# Minibinder design review: a CoA-binding protein

The target is a CoA-binding protein from the Bacteroidota/Chlorobiota group.

Target sequence: MTLIEEMLQNTKTIAVIGAKKDEWEYAYKVPHYMTQHDYMVFPVNPKLEGIELFGQPVIDKVNRLIDPIDMVLIFRRPEFLNDHALEILQMAPKPKYVWFQLGIYNDTAAKLLEENGFKVVQNRCIMVEHANLQ

Starting binder sequence: QSQSSSSRRRRRMMLMMFEMMFKMAYEAMGDDDDDGGDEEDEEEKKRRKKMMKAMMEALFEMFELIEKQ

Computed backbone of the complex, before any changes:
Amino acid sequence: MTLIEEMLQNTKTIAVIGAKKDEWEYAYKVPHYMTQHDYMVFPVNPKLEGIELFGQPVIDKVNRLIDPIDMVLIFRRPEFLNDHALEILQMAPKPKYVWFQLGIYNDTAAKLLEENGFKVVQNRCIMVEHANLQ
Amino acid sequence: QSQSSSSRRRRRMMLMMFEMMFKMAYEAMGDDDDDGGDEEDEEEKKRRKKMMKAMMEALFEMFELIEKQ
Repeated sequence: MTLIEEMLQNTKTIAVIGAKKDEWEYAYKVPHYMTQHDYMVFPVNPKLEGIELFGQPVIDKVNRLIDPIDMVLIFRRPEFLNDHALEILQMAPKPKYVWFQLGIYNDTAAKLLEENGFKVVQNRCIMVEHANLQ
Repeated sequence: QSQSSSSRRRRRMMLMMFEMMFKMAYEAMGDDDDDGGDEEDEEEKKRRKKMMKAMMEALFEMFELIEKQ
């Protein structure tokens, strides 16, 4: 079983850092696809705090989630990922998985997370990887 | 069995093509989701956003067609 297969089979709850509200945006469409396939999505974006997306209130920082999270999915430019990795390290209980979406690559953040027990996938479209397994 | 195998190979190839086209479109968007360009005229920003929206909608329609197979 590949890491991607493991992550997709063992995840039920996904926190999405950089979720968007406009339906044409890929950071809307990809999380929406996941909700259609039995994943529960918790949207995180400080600019959208207070609105509802995917049946959940949008919150400003991922470490403020009280719901147990299996995977953190990130739609942010690579230069922001070091800060998000620090936020993820503060989550309780800790998620098992972190996914940097297609176009997003940051080895420093990935290594920090891996050194702290997270399994990390970078630069892959979670929607496409899920579709490939169906 | 062979039809199913052939269909999956074609589907996988089309998904790979979608990823390539998506990455190219994403990189063309300028990717700063928070800041916006200070020196750009608002009309040009609107025109670029409209074009990117159309491009993303077309790419996702292609994905939907691929997934139906």

Every structure described here, and every gain, loss or lack of change in binding, is computed rather than measured.

## The binder loop and the target's C-terminal helix

The first variant, Asp35Pro, changes a residue in the loop between the binder's two helices, where the aspartate has no stable contact with the target. Predicted binding is about the same. Proline makes no lasting contact either, which probably explains the indifference. The starting design remains the parent, the design on which new mutations are made.

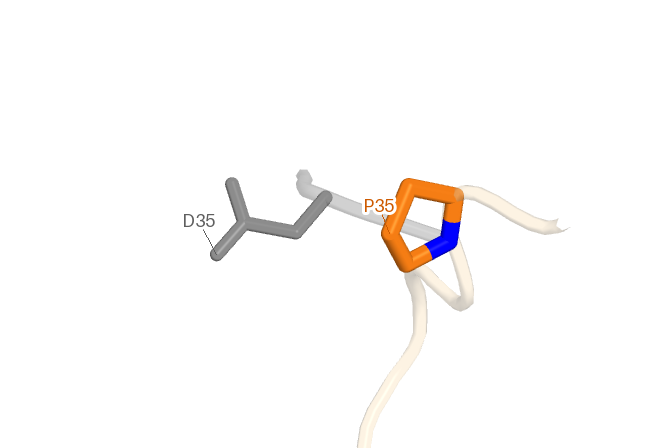
Asp35Pro, with the old binder overlaid on the new pose, the old side chain in gray and the new in orange; target residues, blue in close-ups, are too distant to appear here. Throughout, dashed lines are the polar contacts of just the one model drawn; only those that persist from model to model count as bonds in the text.

Glu19Lys reverses a charge on helix 1, where the glutamate rests against target Val128, close to the similarly charged Glu129. The modelled interaction gets weaker, and the mutation is dropped. Lysine loses the Val128 contact and lies near target Arg124, so it seems to trade one repulsion for another while giving up packing.

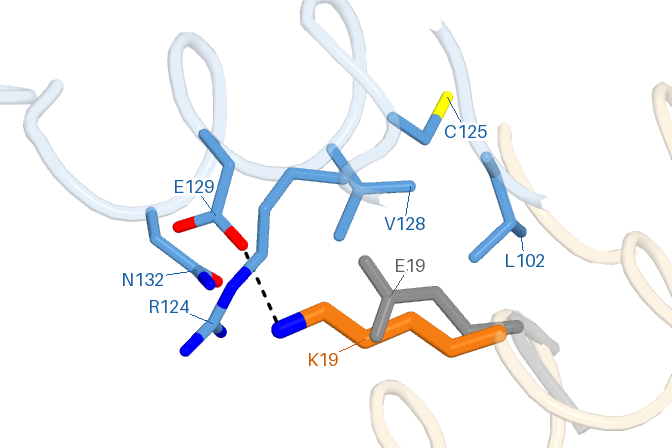
Glu19Lys among target Leu102, Arg124, Cys125, Val128, Glu129 and Asn132.

Arg8Gln + Phe63Ile alters both helices. Binder Arg8 only grazes target Gln134, while Phe63 sits against target Tyr33, Met127 and Ala131. This variant is far less likely to bind, by the model, and is set aside. It cannot be placed reliably on the target, so its contacts are unknown. Replacing a broad ring with a shorter, branched side chain is the more plausible cause, although neither mutation is tested alone.

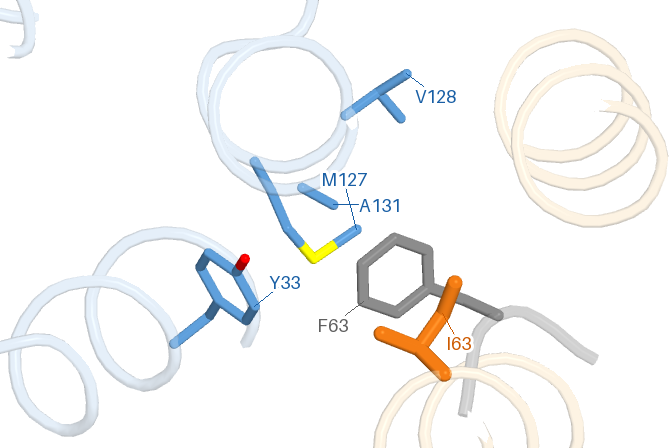
Phe63Ile with target Tyr33, Met127, Val128 and Ala131.

Arg12His replaces a helix 1 arginine that just reaches target Asn132. The change is predicted to be harmless, with no real gain, so the parent stays. Histidine forms a hydrogen bond to Asn132, and binder Glu19 gains one to the backbone of target Cys125. Such bonds may do little more than replace bonds to water.

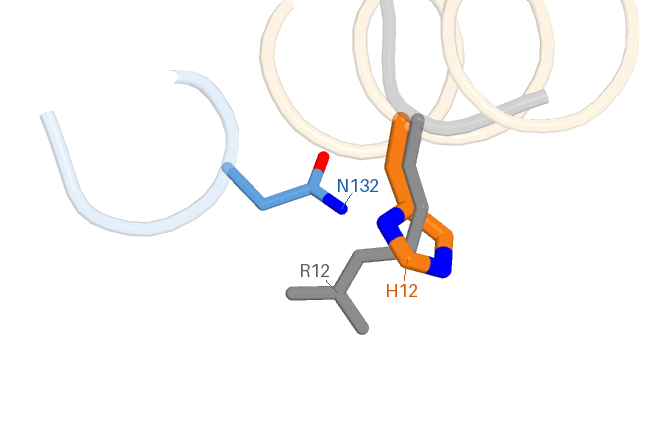
Arg12His beside target Asn132.

## Around target Trp24, Tyr26 and Arg76

Phe22Leu + Phe60Trp changes two rings that meet target Tyr26. Binder Phe22 also touches target Leu102, and Phe60 touches target Lys29 and Met127. Predicted binding is stronger, and this variant becomes the parent.

Leu22 keeps the same partners, while Trp60 lies against Lys29 and Met127. Elsewhere, binder Glu19 gains contact with Leu102 and a hydrogen bond to the target Cys125 backbone, and binder Glu67 loses its bond to target Tyr33. A smaller side chain on one helix may complement a larger one on the other, but the credit belongs to the pair.

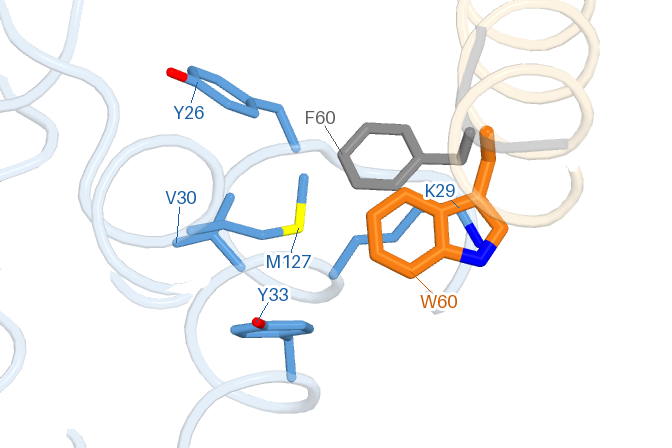
Phe60Trp with target Tyr26, Lys29, Val30, Tyr33 and Met127.

Asp34Ala removes a loop carboxylate that lies against target Arg76 and forms a salt bridge with it. The mutation is expected to enhance affinity and is carried forward. Alanine only brushes target Arg77, but binder Trp60 now donates a hydrogen bond to the backbone of target Trp24. One reading is that releasing the loop lets the helices settle better, which outweighs a salt bridge on a flexible segment.

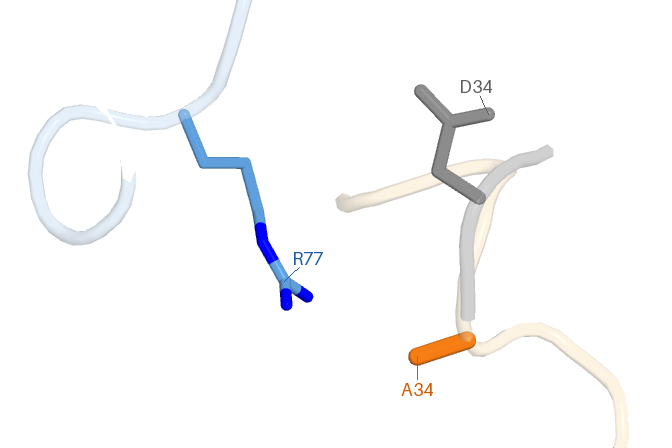
Asp34Ala near target Arg77, with the old binder superimposed on the new pose.

Lys53Glu reverses the charge of a helix 2 residue that leans on target Trp24. It is predicted to be harmful, and Lys53 stays. The glutamate still touches Trp24 and adds a hydrogen bond to it, while binder Glu57 gains a salt bridge with target Lys29. However, Trp60 loses its bond to the Trp24 backbone, suggesting that the new polar contacts do not make up for a less favorably seated Trp60.

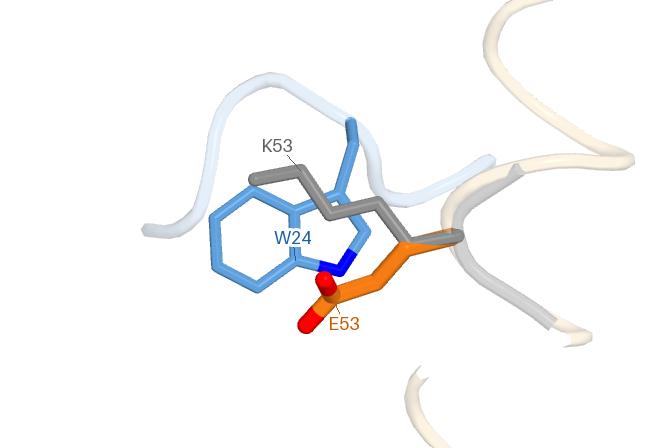
Lys53Glu next to target Trp24.

Met16Arg + Tyr26Leu changes two residues on helix 1. Met16 has no persistent target contact, and the binder's Tyr26 touches the target's own Tyr26 and Gly103. The modelled interaction gets stronger, so both mutations join the parent. Arg16 also stays clear of the target, while Leu26 keeps only the Tyr26 contact. Leucine may fit more easily, or arginine may suit an exposed site better than methionine, but the contacts do not explain the gain.

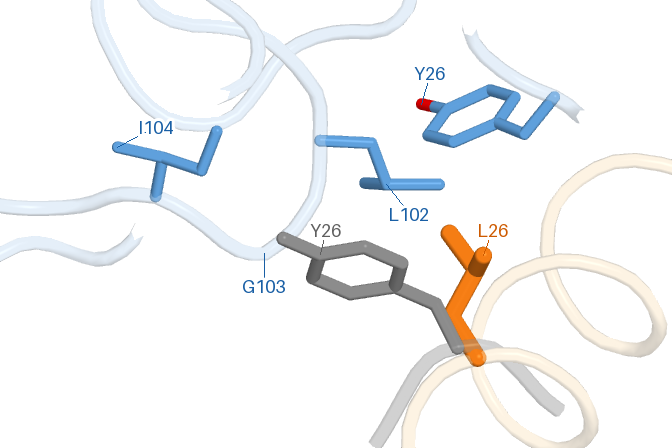
Binder Tyr26Leu with target Tyr26, Leu102, Gly103 and Ile104.

## The target's Met127 to Asn132 surface and the binder loop

Glu19Ala + Phe63Met alters two residues facing the target's C-terminal helix. In this parent, Glu19 touches target Leu102 and Val128, and Phe63 spans target Tyr33, Met127 and Ala131. The pair is expected to reduce affinity and is not kept. Alanine retains only Val128 and methionine only Met127. New loop contacts, including a salt bridge from binder Asp33 to target Arg76, apparently cannot offset the thinner packing. Either mutation could be responsible.

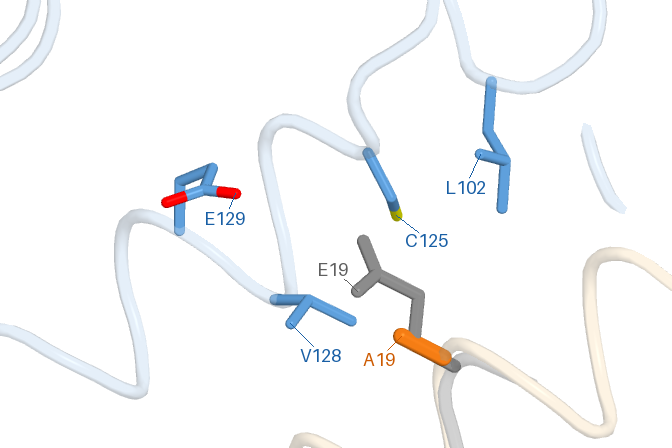
Glu19Ala with target Leu102, Cys125, Val128 and Glu129.

Asp32Pro puts a rigid residue at a loop position that now has no regular partner on the target. Predicted binding hardly moves, and the parent is retained. Proline lightly touches target Lys20, and binder Asp31 forms a salt bridge with target Arg77. Again, a loop salt bridge appears to be worth little.

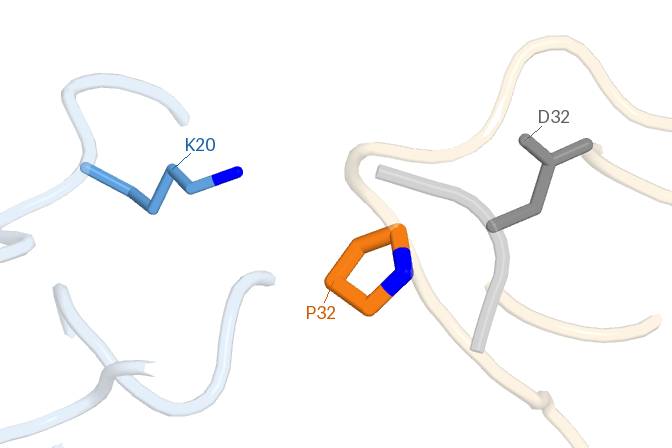
Asp32Pro near target Lys20, with the old binder overlaid on the new pose.

Leu15Glu introduces a charge on helix 1, where leucine lies against target Ala131 and Asn132. By the model, this variant is less likely to bind, so leucine stays. Glutamate keeps Ala131 but loses Asn132, and binder Trp60 loses its hydrogen bond to the target Trp24 backbone despite new packing against target Val30. A carboxylate is costly to shield from water and probably suits this spot less well than a nonpolar side chain.

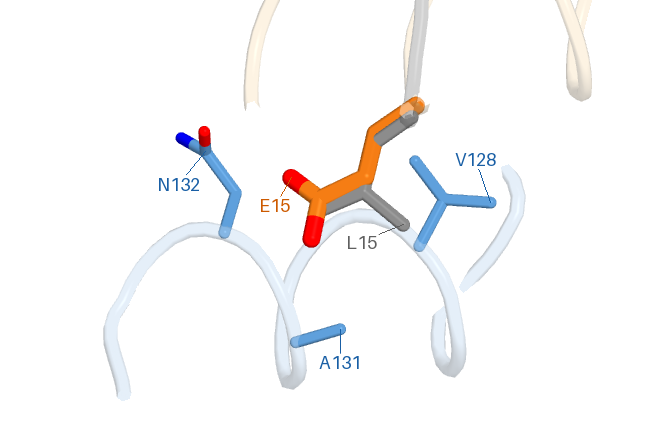
Leu15Glu facing target Val128, Ala131 and Asn132.

Asp32Pro + Asp35Pro replaces two loop aspartates, neither of which holds on to the target. The combination is predicted to be neutral and is not adopted. Neither proline makes a stable contact, though the salt bridge between binder Asp31 and target Arg77 appears again. Stiffening this stretch and reducing its charge seem to offer no advantage.

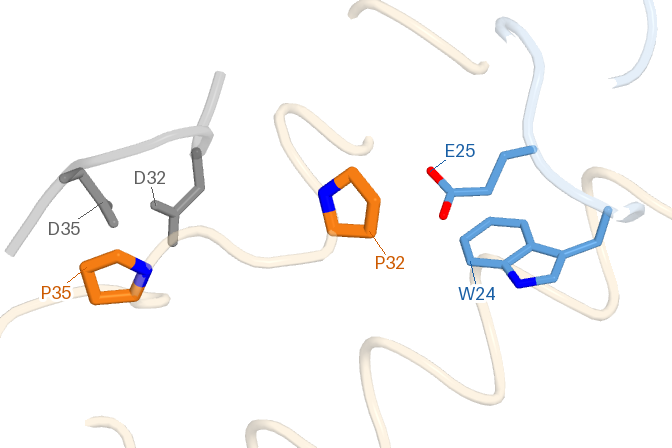
Asp32Pro + Asp35Pro with target Trp24 and Glu25, the old binder superimposed on the new pose.

Glu19Asn + Asp32Pro pairs a change at the unengaged loop position with removal of the charge at Glu19, which touches target Leu102 and Val128 near Glu129. The modelled interaction is about as strong as before, leaving the parent in place. Asparagine keeps only Val128, and proline finds no steady partner. Relief of the repulsion from Glu129 may balance the lost Leu102 contact.

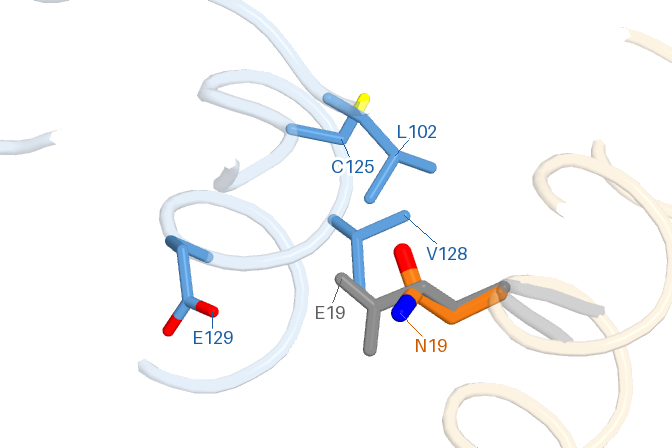
Glu19Asn in the paired variant, with target Leu102, Cys125, Val128 and Glu129.

Arg11Lys shortens a helix 1 side chain that donates a hydrogen bond to the backbone of target Ala131. Expected affinity is essentially unchanged, and Arg11 remains. Lysine merely skims Ala131 without forming the bond, which suggests that this peripheral interaction is dispensable.

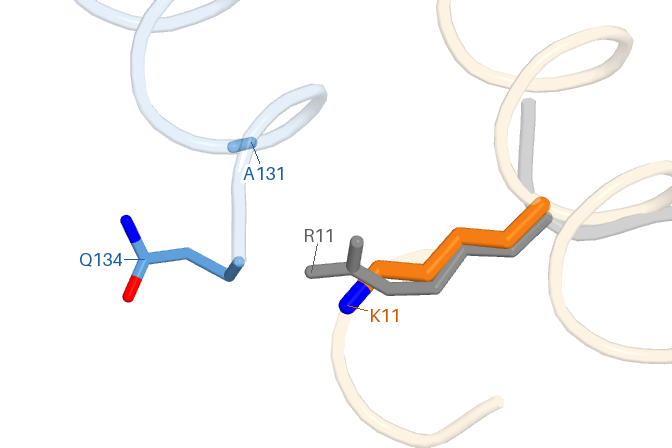
Arg11Lys beside target Ala131 and Gln134.

Glu19Asn next appears alone, again replacing the glutamate that lies on target Leu102 and Val128. It is predicted to be neither helpful nor harmful, and is not carried forward. Asparagine holds Val128, while binder Leu22 reaches target Cys125 and binder Leu26 picks up Leu102. Position 19 therefore seems not to need a negative charge, even though lysine there weakened predicted binding in the starting design.

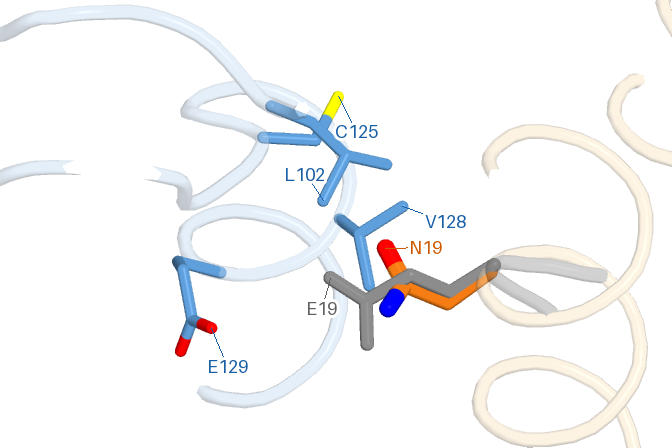
Glu19Asn alone, with target Leu102, Cys125, Val128 and Glu129.

## Along the target helix from Tyr26 to His37

Glu67Met changes a residue near the end of helix 2 that makes glancing contact with target Tyr33, His37 and Ala131. Predicted binding stays level, so the parent is kept. Methionine settles against Ala131, while binder Arg11 loses its hydrogen bond to that residue's backbone. The two effects may cancel, or both may be minor at this edge of the interface.

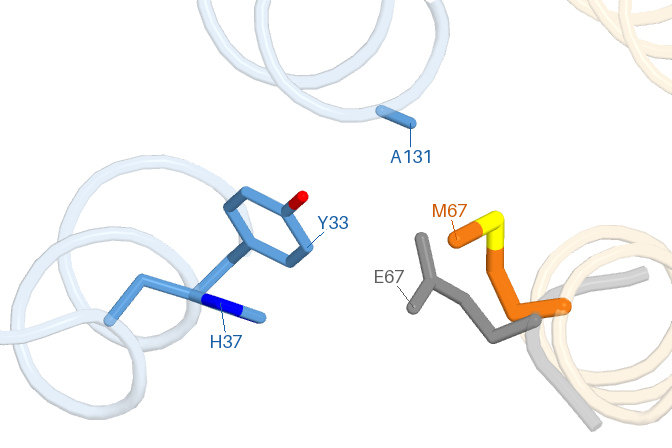
Glu67Met with target Tyr33, His37 and Ala131.

Leu22Phe + Glu64Gln restores the original ring at position 22 and neutralizes a helix 2 charge. Leu22 touches target Tyr26 and Leu102, whereas Glu64 scarcely reaches target Lys29. Predicted binding is weaker, and neither mutation is kept.

Phenylalanine has the same partners as leucine, and glutamine makes no lasting contact. Binder Trp60, however, loses both its packing against target Tyr26 and its hydrogen bond to the Trp24 backbone. The larger residue at 22 may displace Trp60, although a contribution from Glu64Gln cannot be excluded.

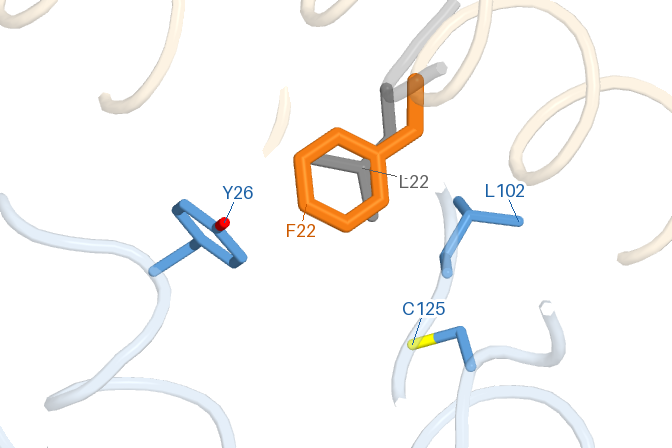
Leu22Phe with target Tyr26, Leu102 and Cys125.

## The interface as a whole

The best design carries Met16Arg + Phe22Leu + Tyr26Leu + Asp34Ala + Phe60Trp. By the model, it is far more likely to bind than the starting design, and its interface is predicted with confidence.

Final binder sequence: QSQSSSSRRRRRMMLRMFEMMLKMALEAMGDDDADGGDEEDEEEKKRRKKMMKAMMEALWEMFELIEKQ

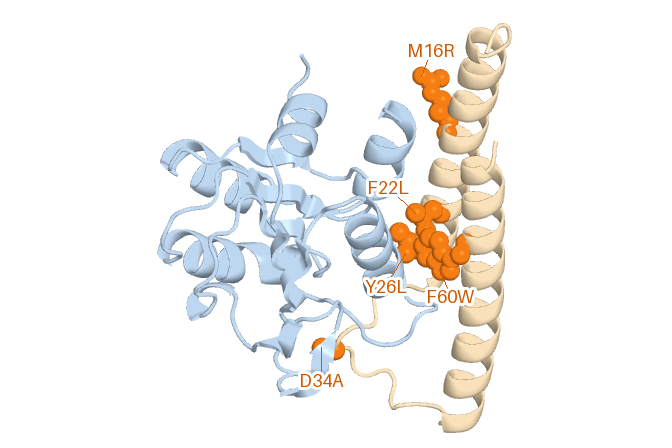
The final complex, with the target in pale blue, the binder in pale orange and the side chains that differ from the start as orange spheres.

The predictions favor a largely nonpolar face spread across both binder helices. On helix 2, they favor tryptophan at 60, packed against target Trp24, Tyr26, Lys29 and Met127 and hydrogen bonded to the Trp24 backbone. Each variant that loses this bond has weaker predicted binding, though that association does not prove a cause. Phenylalanine at 63 covers target Tyr33, Met127 and Ala131, while binder Lys49, Lys53, Met56 and Glu57 lie against Trp24.

On helix 1, the favored pattern is leucine at 15 against target Ala131 and Asn132, and leucines at 22 and 26 against target Tyr26. The evidence for 22, 26, 60 and 63 comes only from paired mutations. Binder Phe18 covers target Met127 and Val128, and Lys23 touches target Leu102, but neither is varied. Position 19 accepts glutamate or asparagine.

The predictions argue against glutamate at 15 or 53 and lysine at 19, and more tentatively against removing the ring at 63 or combining phenylalanine at 22 with Trp60. They prefer alanine to a salt-bridging aspartate at 34. Loop prolines and the substitutions tried at 11, 12 and 67 make little predicted difference, so an added contact in the loop or at the rim is a poor reason to disturb the central packing.